Mutational analysis of a minibinder against EthD

Target, the ethyl tert-butyl ether degradation protein EthD: MAAICIMYPAGAFNLKYFLNNHMPLVQDTWGSEGLESWEAIQLSPGVPYMLQLVLKFEKMQQWDAASTGPNANKVFDDIANFCSVQPEIMRGTIRDSHRTTLKEKKIFGS

Starting design, an 85-residue helical minibinder: NEELLSLEEVIKKLFLMIGIRINFAMTGLSREEKREIERKVEEFMEELFSETGAEEVTKEEAKKLKERVDEIAEELMEEVKRLMQ

Predicted starting complex, target first:
Amino acid sequence: MAAICIMYPAGAFNLKYFLNNHMPLVQDTWGSEGLESWEAIQLSPGVPYMLQLVLKFEKMQQWDAASTGPNANKVFDDIANFCSVQPEIMRGTIRDSHRTTLKEKKIFGS
Amino acid sequence: NEELLSLEEVIKKLFLMIGIRINFAMTGLSREEKREIERKVEEFMEELFSETGAEEVTKEEAKKLKERVDEIAEELMEEVKRLMQ
């Protein structure tokens, strides 16, 4: 699984536009091009970033195709509507993951 | 209404636009390949700023500047795709 990590610098960042306009555009554009999931993480104060976006694709080649594809510019050009500086981008391979699930209480006692 | 726009602000927005398009697409390139593409973007944007020469531009002039930036962005995108193969 491939992860694309995008860091949006603190400052002139419009969170409402990002959540209500940009992320729906990303999902509508890349949901059929291999985007499997994403998380938008609003960072705590005290760091130079406002938001971390993580996009997940099954394979890195899907990111390569999406980011150079015919629909990419409408996603990229939209960034200027909520962020006035160049975001930072990194990519990597997810090597492991786990979700810890709390067991439900048994209510069938007897 | 034909309002005048600051050339510096127009260029900053265009530089942001082309920078985002290219940097997001070239995440798979080597550091040296990225530097070469970034150098080409910077050289083009510096030439564009100096050639215009005015402090202010009309909306129509800004649209033409954007069209030139769009053309270079497409040329660089084809180079990025070629380098990724």

The site on EthD comprised helical residues (W63, D64, S67, T68, N73, F76, D77, I79 and A80), a loop from C83 to P87 and a strand from I89 to R91. All structures and changes in binding described here were computed, and none was measured.

In the binder's first helix, L16 lay against the target loop, I20 and F24 met a hydrophobic patch around target F76 and I79, R21 formed a salt bridge with target D77, and T27 hydrogen-bonded to target W63 and R91. From the third helix, E74 reached target N73, M77 and K81 met target T68, and M84 rested on target D64. All mutations were made in the binder, and each round was built on and compared with the running best.

In round 1, I20F+R21I+F24Y+E74S came out far behind the starting design in the prediction. The complex could not be modelled reliably. Isoleucine cannot keep the salt bridge to target D77, and larger aromatic side chains may have crowded the hydrophobic patch, but these effects could not be separated.

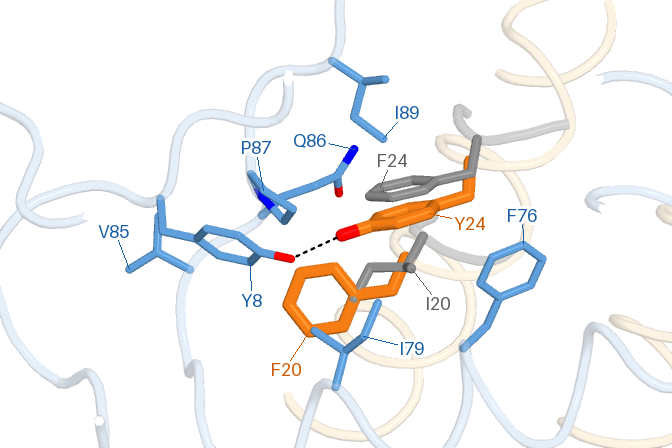
F24Y and I20F near target F76, I79 and P87, with old side chains in gray, new ones in orange and target residues in blue. Here and below, any dashes link polar atoms that lie close in one sampled model; the text counts only contacts that most of the models share.

In round 2, I20N gave a better predicted binder and became the running best. Asparagine still lay against target F76 and I79 but no longer against P87, and binder R21 lost contact with target F76. Target Q86 gained hydrogen bonds from binder N23 and the backbone of binder F15, suggesting that the compact polar residue let the helix settle differently against the loop.

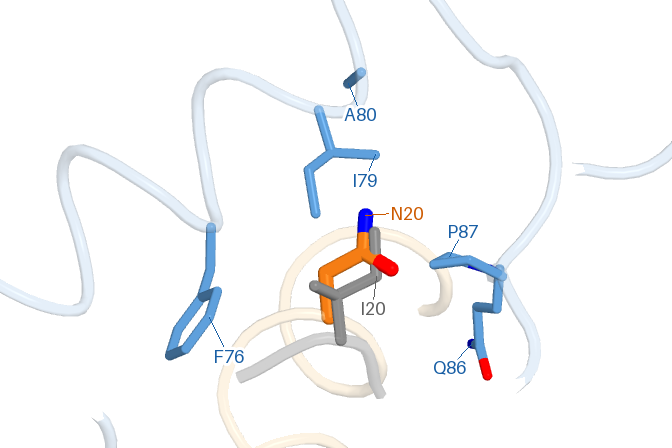
I20N with target F76, I79, Q86 and P87.

Round 3 tested I11M+G19S+F24G+A73G, which left predicted binding about level and was not retained. Binder F24 had contacted target I6, W63, F76, I79, P87 and I89, whereas glycine only skimmed the patch. Binder N23 exchanged its hydrogen bond to target Q86 for one to the P87 backbone and packed against Q86 and I89, perhaps compensating for the missing ring. Binder position 19 still only grazed target Q86, and positions 11 and 73 made no lasting contact.

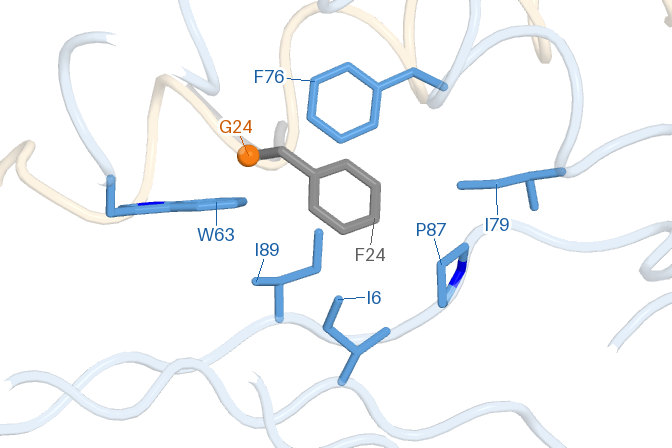
F24G with target W63, F76, I79 and I89.

F15L+L16R+R21G+K81Q, in round 4, was strongly disfavored by the calculation. No dependable binding geometry emerged. The set placed a charge where leucine had lain on the target loop, removed the partner of target D77 and replaced the lysine bonded to the backbone of target T68, any of which could have contributed.

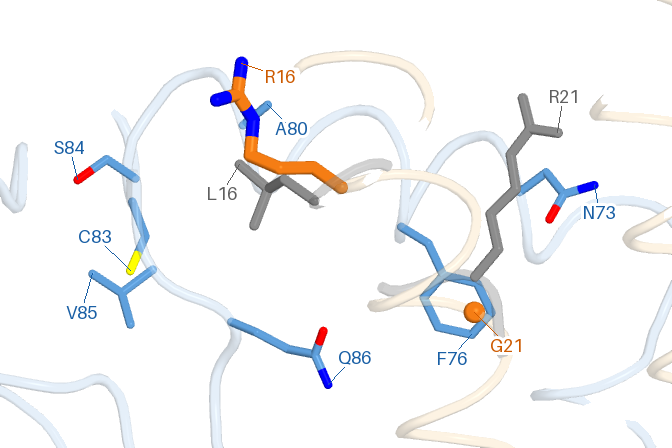
L16R and R21G with target N73, F76 and S84 to Q86.

In round 5, E60D had an essentially neutral predicted effect and was not carried forward. Neither acidic side chain at this third-helix position made persistent contact with EthD.

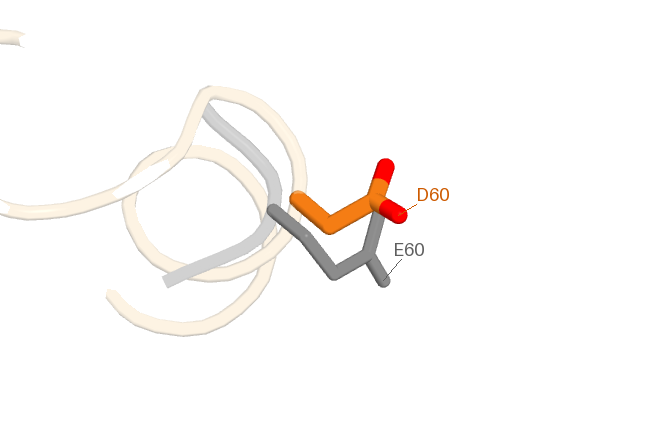
E60D, with no target residue near enough to show.

Round 6 introduced N20Q, and the predicted effect was negative. Longer by a methylene group, glutamine kept the contacts with target F76 and I79 and added hydrogen bonds to Q86 and the V85 backbone. However, binder F15 lost its backbone bond to target Q86, and binder L16 left target A80. The new bonds may have come at the expense of the helix's overall fit.

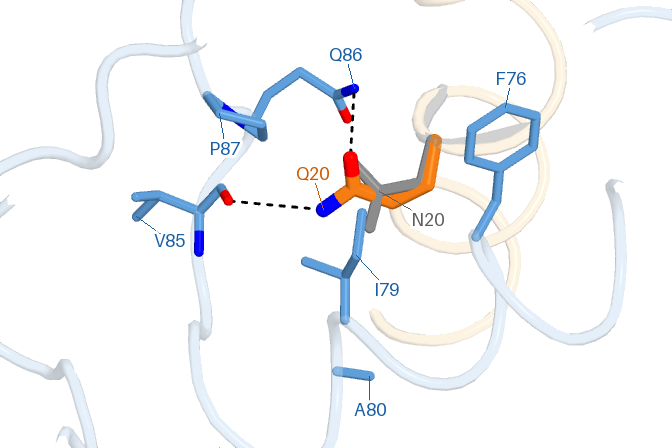
N20Q with target F76, I79, V85 and Q86.

In round 7, F15Y+L16F+R21E+A25P produced a much poorer predicted binder. Its position on EthD was uncertain. Glutamate would be expected to repel target D77 and proline to distort the first helix, although neither was tested alone.

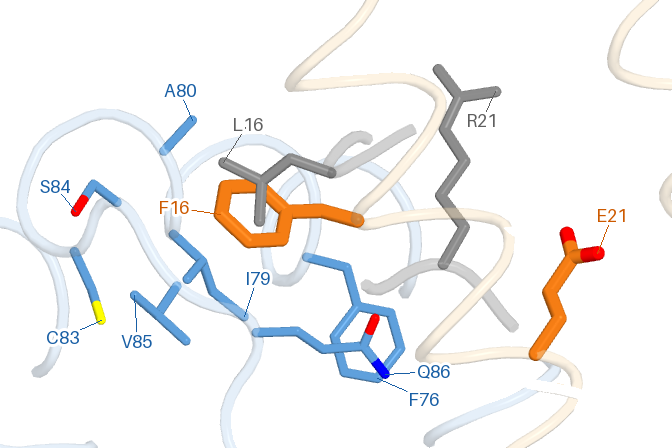
L16F and R21E with target F76, A80 and S84 to Q86.

G19R+N20F+F24Y+G28A, in round 8, fell far behind in the prediction. Binder F20 spread beyond target F76 and I79 onto A80 and V85 to P87, while binder L16 lost target A80 and V85. Binder Y24 lacked the former contacts with target I79 and P87, and binder positions 19 and 28 remained marginal. The new ring at position 20 may have displaced its neighbours, but its share of the loss was not isolated.

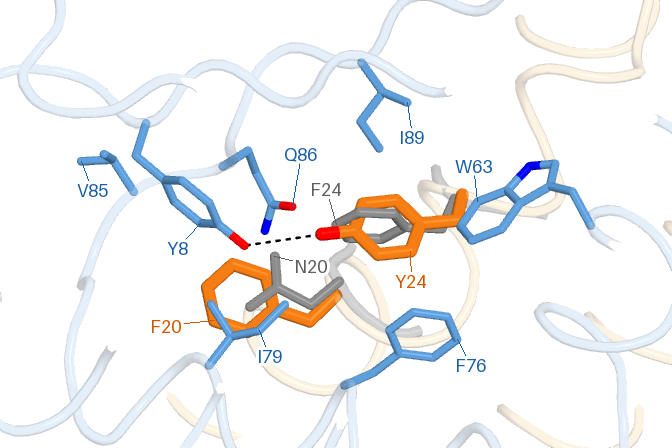
F24Y and N20F with target W63, F76, I79 and V85.

For N23L+T27E+M77V+M84N, in round 9, the predicted effect was strongly negative. Binder L23 rested on target Q86 and P87 without the asparagine's hydrogen bond. Binder E27 formed a salt bridge with target R91 but gave up the threonine's bond to W63 and its packing against I89. The shorter V77 and N84 of the binder no longer reached target T68 or D64. These losses apparently outweighed the new charge pair.

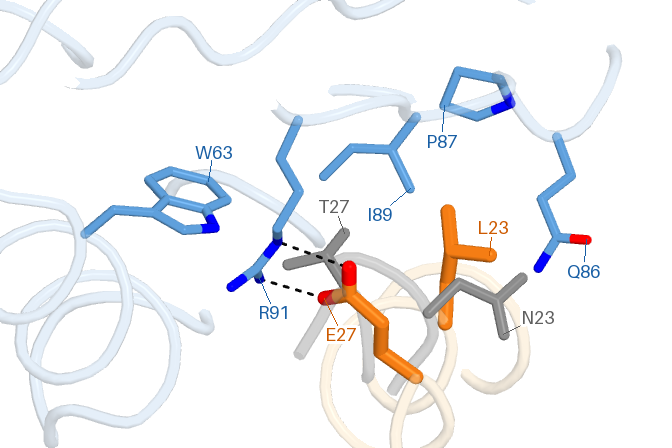
T27E and N23L with target W63, Q86, P87 and R91.

In round 10, N20E was heavily disfavored by the calculation. This mutation alone left no reliable model of the complex, plausibly because it put a carboxylate against hydrophobic F76 and I79 of the target, where shedding water would be costly.

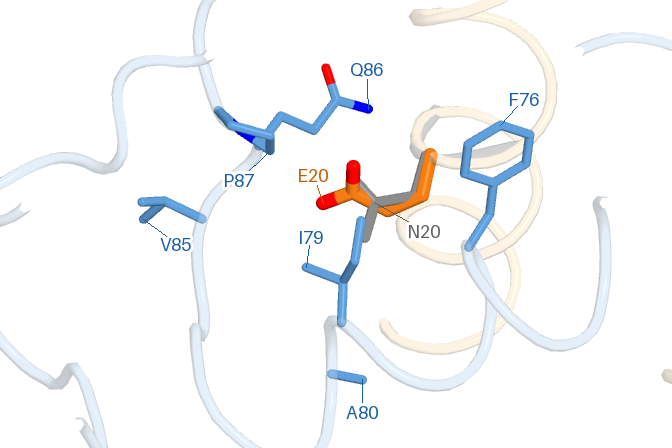
N20E with target F76, I79 and Q86.

Round 11 combined F15R+N20K+A25F+G28K and came out far behind in the prediction. The binder could not be placed with confidence. Lysine at position 20 would bring charge to the hydrophobic patch, and positions 25 and 28, previously in glancing contact with EthD, may have lacked room for large residues.

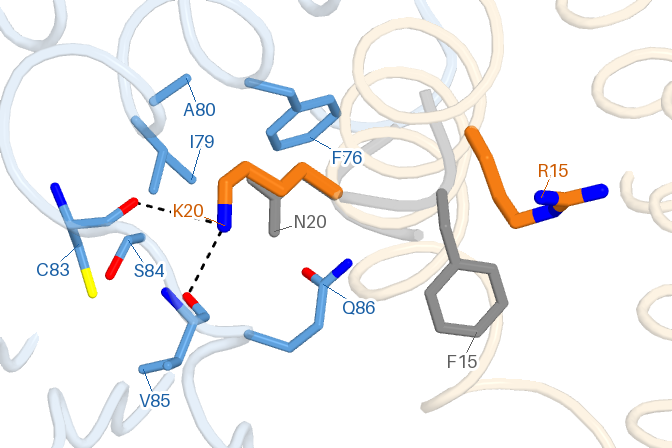
N20K and F15R with target F76, I79 and Q86.

L16A, in round 12, made a poorer predicted binder. Leucine had covered target A80, S84, V85 and Q86, whereas alanine only brushed Q86. A methyl group appeared too short to maintain packing against the loop.

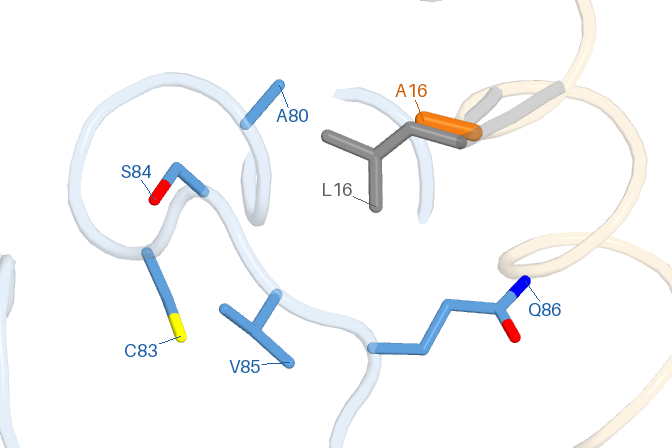
L16A with target A80, S84, V85 and Q86.

In round 13, N20M came out behind in the prediction. Methionine retained target F76 and I79 and added Q86 and P87, and the backbone hydrogen bond to target Q86 passed from binder F15 to L16. As with glutamine, binder L16 lost target A80, again suggesting that a longer side chain at position 20 shifted the helix.

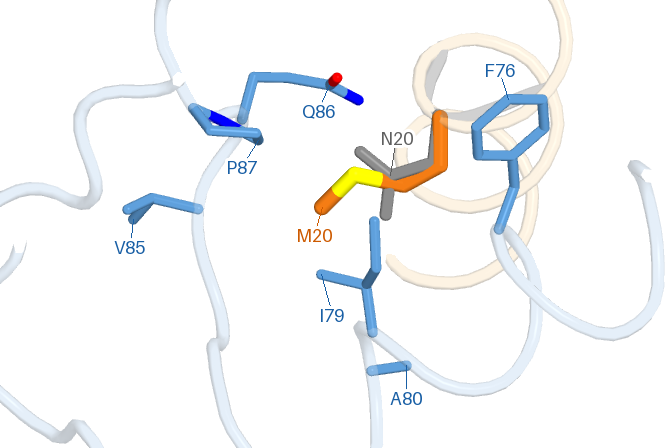
N20M with target F76, I79, Q86 and P87.

Round 14 tested R21N, which had a large negative predicted effect. Arginine had lain along target N73 and paired with D77, and with asparagine no well-defined complex was obtained. The replacement probably lacked both the reach and the charge for that pairing.

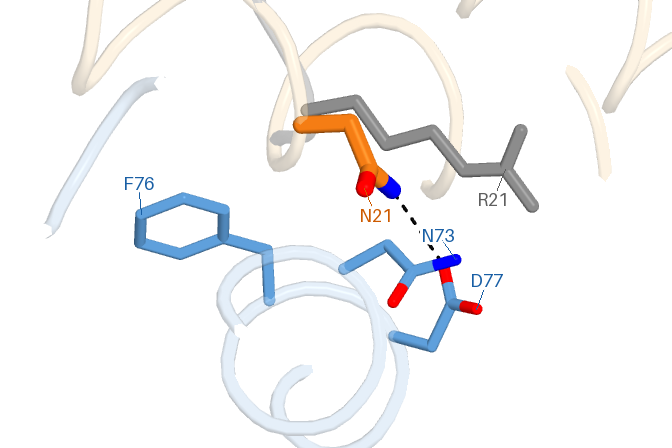
R21N with target N73, F76 and D77.

In round 15, R21Q yielded a much poorer predicted binder. Glutamine stayed against target N73 and hydrogen-bonded to D77, while binder M17 gained contact with target D77 and binder M77 lost target T68. A neutral hydrogen bond seemed an inadequate substitute for the salt bridge.

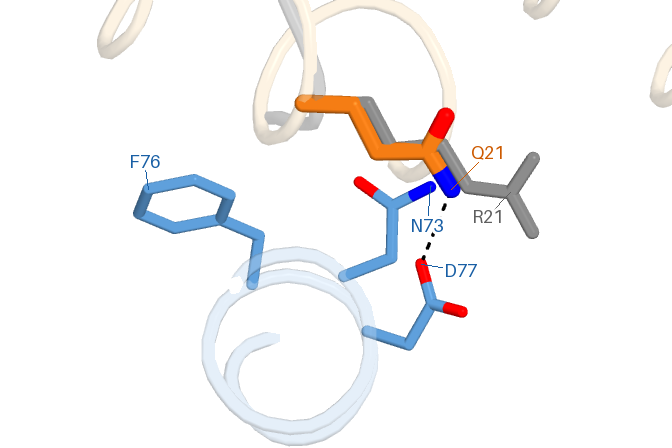
R21Q with target N73, F76 and D77.

F24I, in round 16, was strongly disfavored by the calculation. Isoleucine kept target W63, F76 and I89 but lost I6, I79 and P87, and the backbone bond from binder F15 to target Q86 disappeared. Lost packing alone was an unlikely cause, since glycine had been tolerated in round 3. The β-branched side chain may have fitted the patch poorly while also preventing the adjustment seen with glycine.

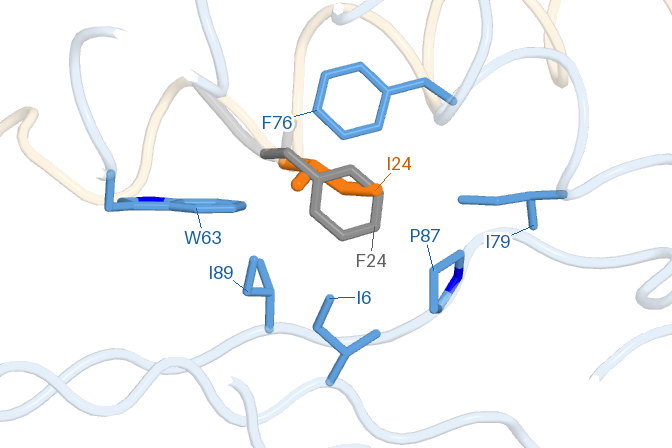
F24I with target I6, W63, F76, I79 and I89.

In round 17, R21T+A25S+T27Q+M84N ended far behind in the prediction. No trustworthy arrangement of the two chains was found. Loss of the arginine was a likely contributor, given rounds 14 and 15, but the residues facing target W63 and D64 had changed as well.

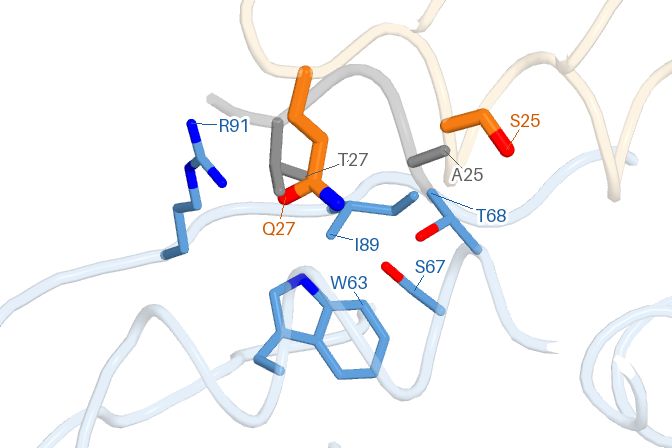
T27Q and A25S with target W63, S67, T68 and R91.

In round 18, F15H+F24G+E38Q+E74A came out ahead in the prediction and became the running best. As in round 3, glycine only skimmed the patch that phenylalanine had covered, and binder N23 packed against target Q86 and I89, moving its hydrogen bond from Q86 to the P87 backbone. Binder H15 lacked the earlier backbone bond to target Q86, and binder L16 lost target A80. Binder positions 38 and 74 had no stable contact immediately before or after the change. The contacts did not clearly explain the gain, and no single mutation could be credited.

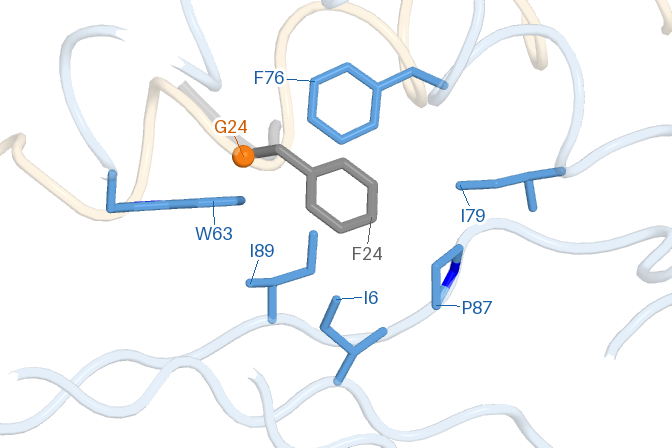
F24G with target W63, F76, P87 and I89.

Round 19 applied R21Q to this new background, and the predicted effect was negative. Contact with target N73 persisted, but the salt bridge to D77 again became a hydrogen bond. Binder L16 regained target A80 and binder T27 bonded to target R91, apparently without making up for the lost charge.

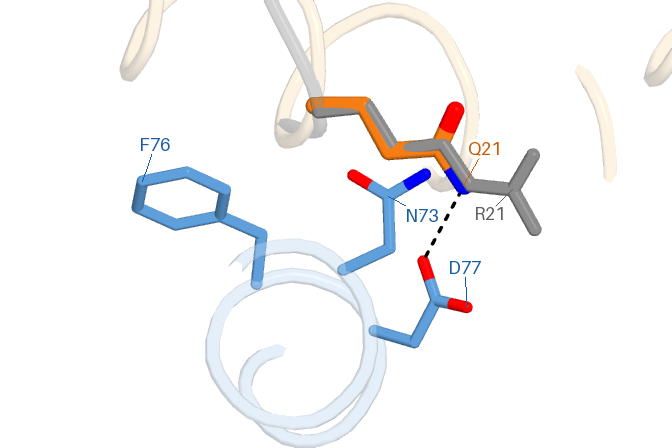
R21Q beside target N73, F76 and D77.

The best design overall, a better predicted binder than the start, carried I20N from round 2 and F15H+F24G+E38Q+E74A from round 18: NEELLSLEEVIKKLHLMIGNRINGAMTGLSREEKREIQRKVEEFMEELFSETGAEEVTKEEAKKLKERVDEIAAELMEEVKRLMQ

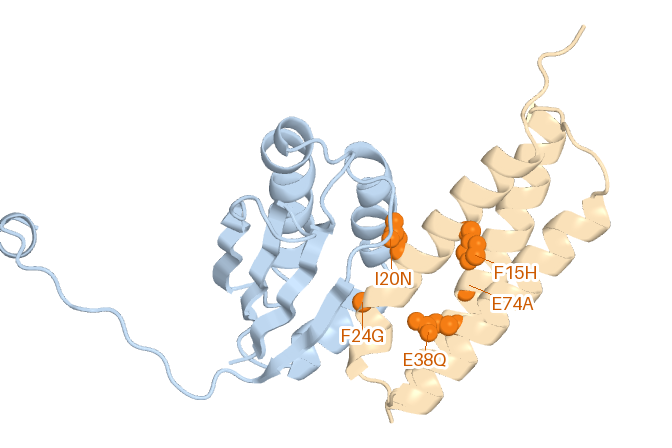
The final complex, with EthD in pale blue, the binder in pale orange and side chains that differ from the start as orange spheres.

Against this site, the predictions most clearly favored arginine at binder position 21, whose long, positively charged side chain paired with target D77. They also favored leucine over alanine at position 16, against the target loop, and a compact, neutral asparagine at position 20, beside target F76 and I79. The confidently modelled final interface further included hydrogen bonds from binder N23 to the backbone of target P87 and from binder T27 to target W63, with the long side chains of binder M77, K81 and M84 reaching target T68 and D64. These latter positions were mutated only in combination, so their individual requirements were less certain.

The calculation disfavored neutral replacements for binder R21 and longer or charged residues at position 20, even those that added contacts. At position 24 it accepted phenylalanine or, alongside other mutations, glycine, but strongly disfavored isoleucine. Overall, the predictions appeared to favor a first helix that sat well against the target loop and kept its salt bridge over one that simply touched more of EthD.